Biochemist: The target is 2-phospho-L-lactate guanylyltransferase from Nocardiaceae.

Target sequence: MLPESPVMTAPSWMAIVPIRRLSEAKSRLAVPNREGYAIAFLKDVLEVLMSSNEIRSVVVTTPDLAVQRHAFGCAVVLEPGTGIDSAIECARNWGRDVGHHGHVLAVLPDLPALQVSELDRMLQEARKHDRSFHPDSQGDGTTCVTARRAIDLRTKFGPGSANRHRNSSITELGGFGRGLSCDVDTIEDLCKAASLGVGHHTMSLLSGVHGFDPASPR

Starting minibinder: RRLRKPPFNPDDQVVVPSFPSPSGGRNPQVAVVVDPATDEITLYGSDDVDSASLELLEEDDDGERRYRVRARFAEDGSEVETEVLIDPRWRR

All structures and outcomes here are computed predictions, untested by experiment.

The first trial puts tyrosine in place of the binder's Arg4, a loop residue with no lasting contact, and tryptophan in place of Pro17, which grazes target Leu78. What happens?

Structural biologist: It is a far better predicted binder and becomes the current lead. Tyr4 only brushes target Asp97 and Val98, and Trp17 still grazes Leu78. The benefit may be indirect, since binder Ser18, Pro20 and Gln29 gain contacts with target Cys90, Pro80 and Asp97, respectively.

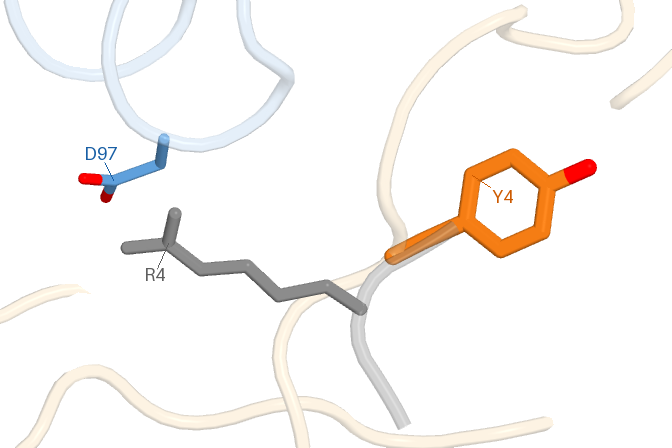
Tyrosine (orange) in place of binder Arg4 (gray), with target Asp97 (blue). Here and below, any dashes link polar atoms that lie close in one sampled model; the discussion ignores those that don't recur across predictions.

Biochemist: What about lysine in place of Glu64, which forms a salt bridge with target Arg69, and glutamate in place of Asp87, which has no stable contact?

Structural biologist: The calculation strongly disfavors them. Lys64 loses the bridge, and Glu87 hardly reaches Arg69. That arginine probably needs an opposite charge at binder position 64.

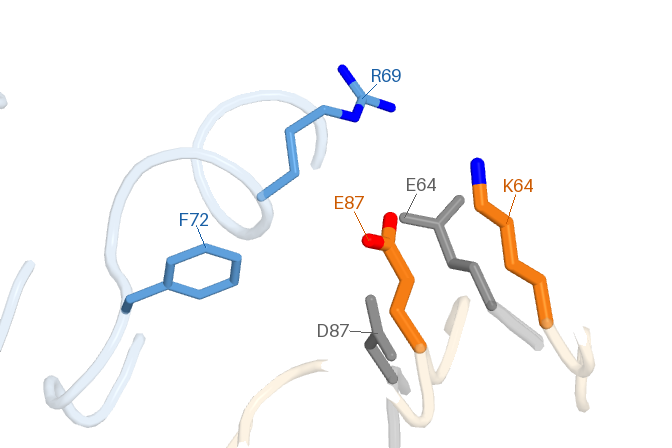
Lysine and glutamate in place of Glu64 and Asp87, with target Arg69 and Phe72.

Biochemist: Next comes tyrosine in place of Phe8, which skims target Trp94, and proline in place of Leu85, which lies against the target's helical Leu65, Gln68 and Arg69.

Structural biologist: That is expected to reduce affinity. Tyr8 meets target Ser57, Trp94 and Val98, but Pro85 keeps only Leu65. Its backbone hydrogen bond to Gln68 goes, plausibly because proline has no amide hydrogen.

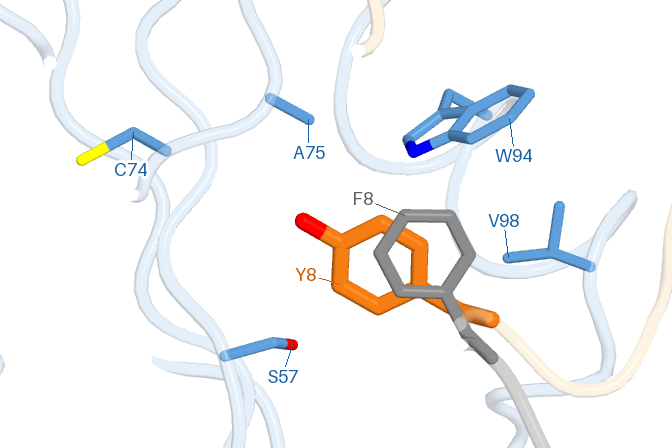
Tyrosine in place of Phe8, with target Ser57, Trp94 and Val98.

Biochemist: And glutamine in place of Phe19, which brushes target Pro80, with arginine in place of the salt-bridging Glu64?

Structural biologist: A much poorer predicted binder results. Neither new residue holds a contact. As with lysine, repulsion from target Arg69 is a likely cause, though neither charge reversal is tested alone.

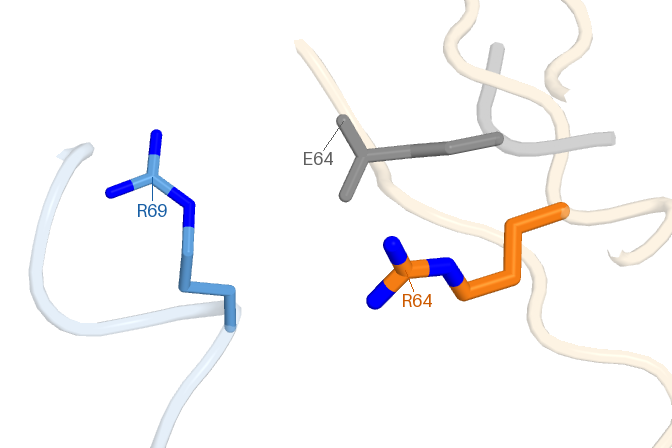
Arginine in place of Glu64, with target Arg69.

Biochemist: On the binder's first strand, Val15 rests against target Gln68 and Leu78. What about threonine in its place, plus aspartate in place of Pro20, which touches target Pro80?

Structural biologist: The pair is predicted to be strongly deleterious. Thr15 keeps Leu78 and hydrogen-bonds to Gln68, and Asp20 keeps Pro80, but packing around target Arg69 thins. Polar groups may be costly against these nonpolar surfaces.

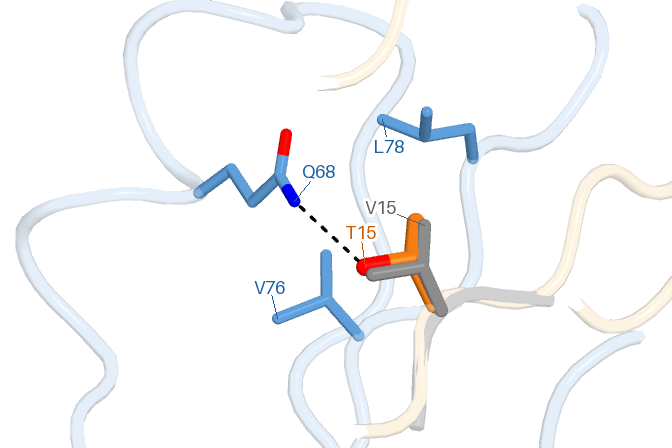
Threonine in place of Val15, with target Gln68, Val76 and Leu78.

Biochemist: How about leucine in place of Phe8, beside target Trp94, and methionine in place of Leu85, against target Leu65, Gln68 and Arg69?

Structural biologist: The calculation disfavors this. Leu8 finds no steady partner. Met85 keeps its backbone hydrogen bond to Gln68 but stops packing there, so branched leucine may fit better.

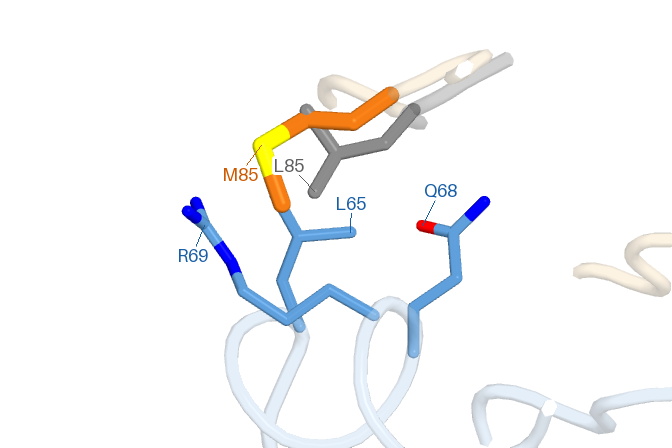
Methionine in place of Leu85, with target Leu65, Gln68 and Arg69.

Biochemist: Now serine goes in place of Phe8, with its light touch on target Trp94, and alanine in place of Asp50, a strand residue without lasting contacts.

Structural biologist: This is a better predicted binder and becomes the current lead. Neither new residue engages the target, while binder Gln29 moves its hydrogen bond from target Asp97 to the Cys90 backbone. The contacts leave the gain unexplained.

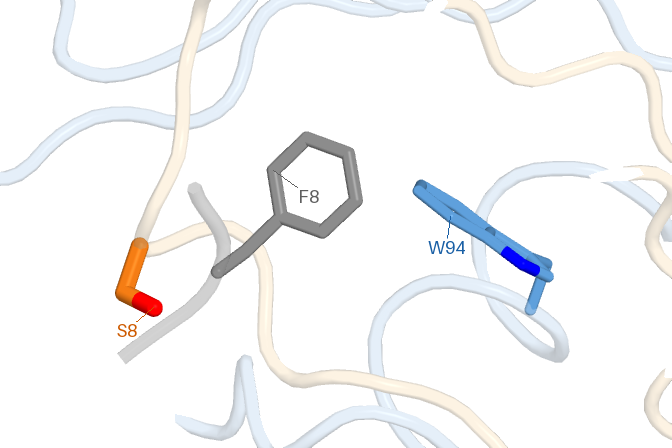
Serine in place of Phe8, with target Trp94.

Biochemist: Binder Tyr4 now lies against target Trp94 and Asp97. What about phenylalanine in its place, with tryptophan in place of Pro20, the partner of target Pro80?

Structural biologist: Affinity is expected to fall. Phe4 keeps only Asp97, and Trp20 scarcely meets Pro80. Either the missing hydroxyl or the loss of proline's rigidity could unsettle these loops.

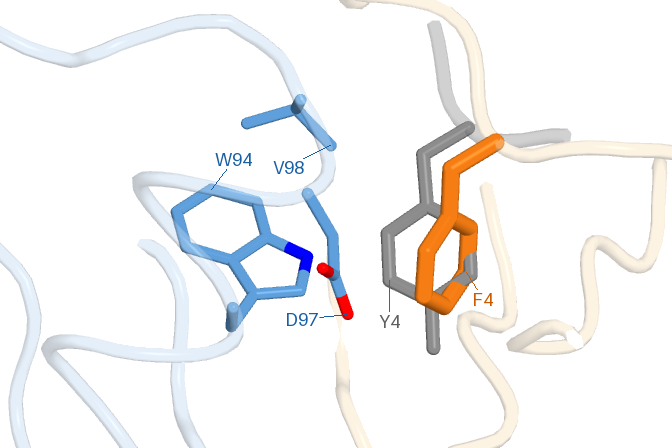
Phenylalanine in place of Tyr4, with target Trp94, Asp97 and Val98.

Biochemist: And tyrosine in place of Ser8, which has no steady partner, with valine in place of Trp17, which grazes target Leu78?

Structural biologist: The edits are predicted to be beneficial, and both enter the current lead. Tyr8 nestles among target Met14, Ser57, Ala75, Trp94 and Val98, making a backbone hydrogen bond with Val98. Val17 still only grazes Leu78, so filling that largely hydrophobic patch seems the likelier reason, though the edits are not separated.

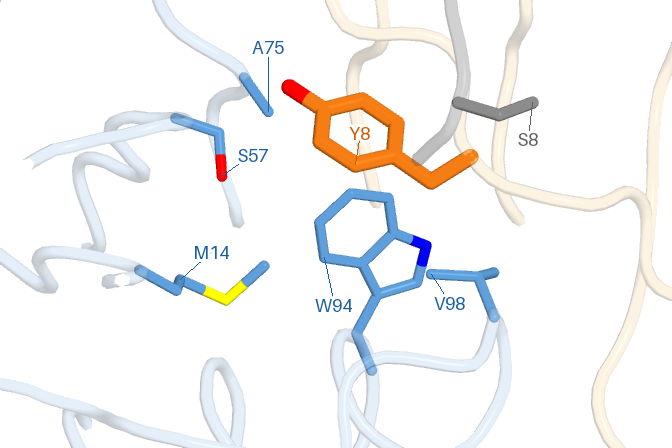
Tyrosine in place of Ser8, the old binder overlaid on the new pose, with target Met14, Ser57, Ala75, Trp94 and Val98.

Biochemist: What of isoleucine in place of Tyr8 in that patch, and leucine in place of Gln29, which contacts target Cys90 and Trp94?

Structural biologist: That gives a poorer predicted binder. Both touch only Trp94. Isoleucine probably lacks the ring's reach, and leucine's side chain cannot hydrogen-bond to Cys90.

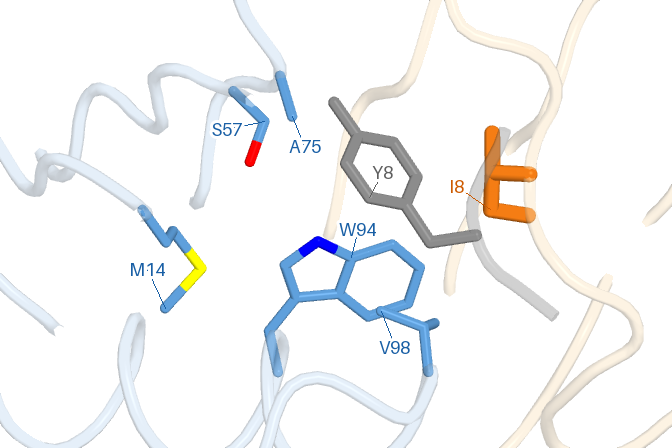
Isoleucine in place of Tyr8, with target Met14, Trp94 and Val98.

Biochemist: Binder Val16 pairs its backbone with target Val76 and Leu78, and its side chain meets Val77 and Trp94. Suppose glutamate takes its place, with leucine in place of Val15, against target Gln68 and Leu78?

Structural biologist: The calculation heavily disfavors it. No reliable bound arrangement emerges, so there are no contacts to read. Burying a charge at position 16 could plausibly disrupt the strand pairing.

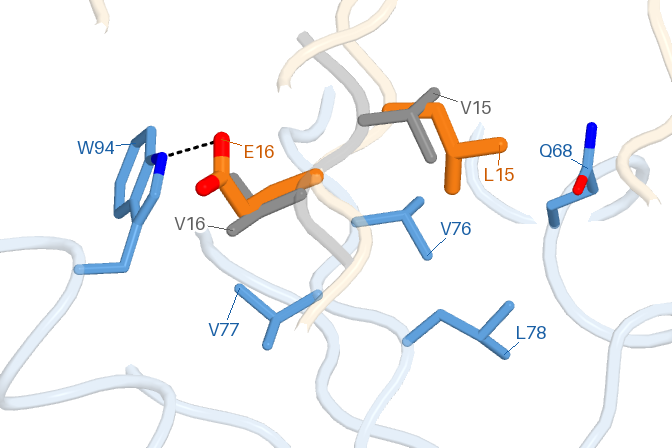
Leucine and glutamate in place of Val15 and Val16, with target Gln68, Val77, Leu78 and Trp94.

Biochemist: Then arginine in place of Tyr8, in the target's Met14 patch, and serine in place of Gln29, against target Cys90 and Trp94?

Structural biologist: They are predicted to be deleterious. Neither keeps a stable contact. Arginine's charge probably suits the patch poorly, and serine may be too short.

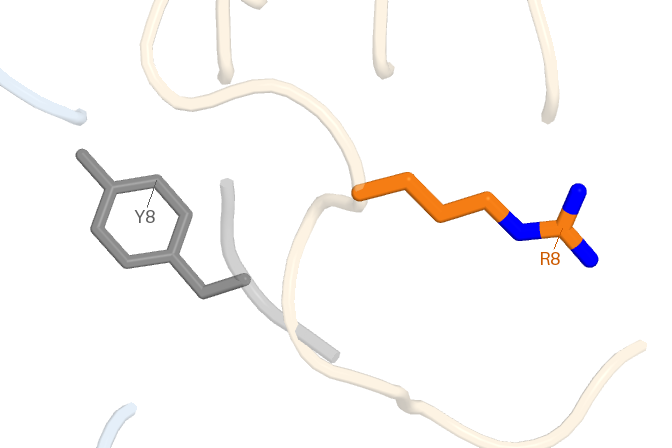
Arginine in place of Tyr8, the old binder overlaid on the new pose.

Biochemist: What about asparagine in place of both Lys5, now salt-bridged to target Asp97, and Val15, on target Gln68 and Leu78?

Structural biologist: This is expected to reduce affinity sharply. Asn5 loses the bridge, and Asn15 hydrogen-bonds to Gln68 but leaves Leu78. As with threonine, that bond seems a poor substitute for nonpolar packing.

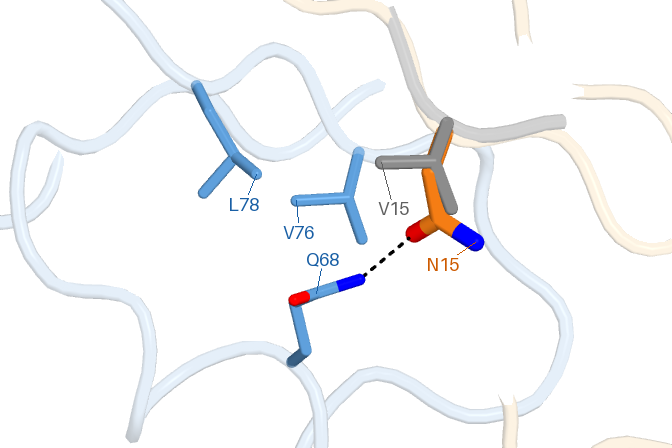
Asparagine in place of Val15, with target Gln68, Val76 and Leu78.

Biochemist: And tyrosine in place of Val16, against target Val77 and Trp94, with tryptophan in place of Val84, against target Leu78?

Structural biologist: It is a far poorer predicted binder. The binder cannot be placed with confidence, perhaps because large rings crowd sites that fit valine.

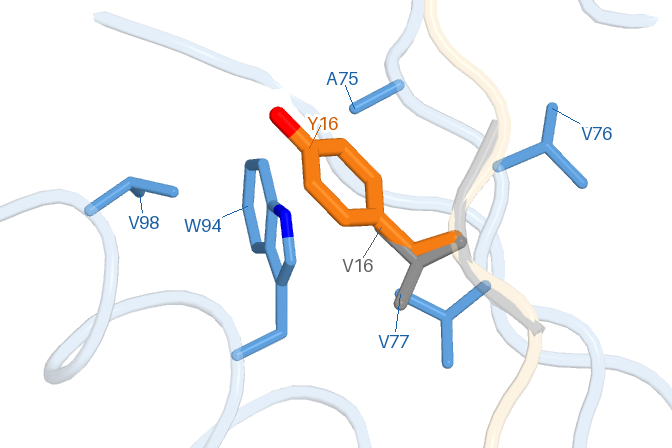
Tyrosine in place of Val16, with target Val76, Val77 and Trp94.

Biochemist: How does phenylalanine fare in place of Tyr8, in the target's Met14 patch, with leucine in place of Val15, on target Gln68 and Leu78?

Structural biologist: The combination is disfavored by the calculation. Phe8 has no lasting contact, and Leu15 shifts to target Leu65 and Val76. Tyrosine's hydroxyl may help seat the ring, or the larger leucine may displace the binder.

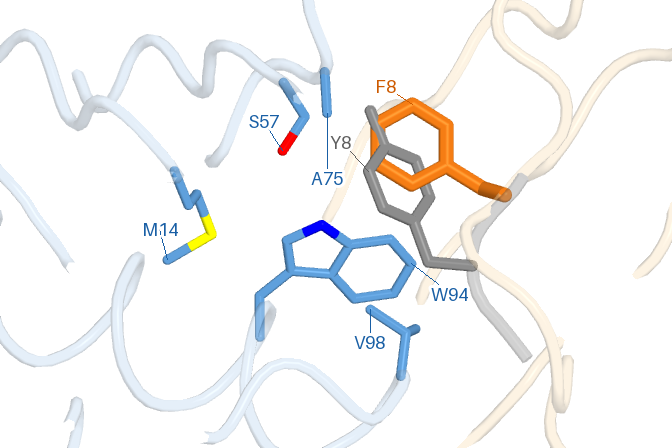
Phenylalanine in place of Tyr8, with target Met14, Ser57 and Trp94.

Biochemist: What about arginine in place of Tyr8 in the same patch, and leucine in place of Val16, on target Val77 and Trp94?

Structural biologist: A large loss of affinity is expected. Leu16 preserves the strand pairing and packing, but Arg8 disengages, and contacts from binder Lys5, Ser18 and Gln29 drop away. Losing tyrosine probably hurts, and leucine's bulk may add strain.

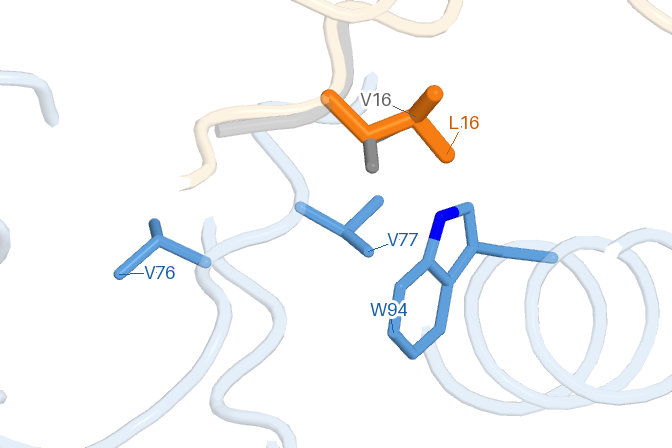
Leucine in place of Val16, with target Val76, Val77 and Trp94.

Biochemist: Which design comes out best overall?

Structural biologist: The current lead from the ninth trial, a far better predicted binder than the start, with a confidently modelled interface. It carries tyrosine in place of both Arg4 and Phe8, valine in place of Pro17 and alanine in place of Asp50.

Final sequence: RRLYKPPYNPDDQVVVVSFPSPSGGRNPQVAVVVDPATDEITLYGSDDVASASLELLEEDDDGERRYRVRARFAEDGSEVETEVLIDPRWRR

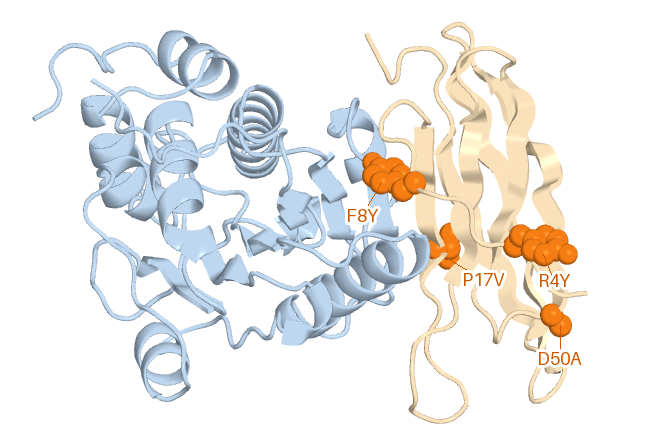
The final complex, with the target pale blue, the binder pale orange and side chains that differ from the start as orange spheres.

Biochemist: So what does this target want from a binder?

Structural biologist: The predictions favor a strand whose backbone, at binder positions 14, 16 and 18, pairs with target Val76 and Leu78, with compact, nonpolar valines at 15 and 16. They favor binder Tyr8 in the patch around target Met14 and Trp94, Gln29 reaching the target's Cys90 backbone, and Leu85 against the helix bearing target Gln68. Complementary charges complete the interface: binder Glu64 with target Arg69, and binder Lys5 and Arg26 with target Asp97.

They disfavor a positive charge at binder position 64, polar or larger residues at 15 and 16, and replacing Tyr8, Pro20 or Leu85. Because the edits come in pairs, each single-position preference remains an inference.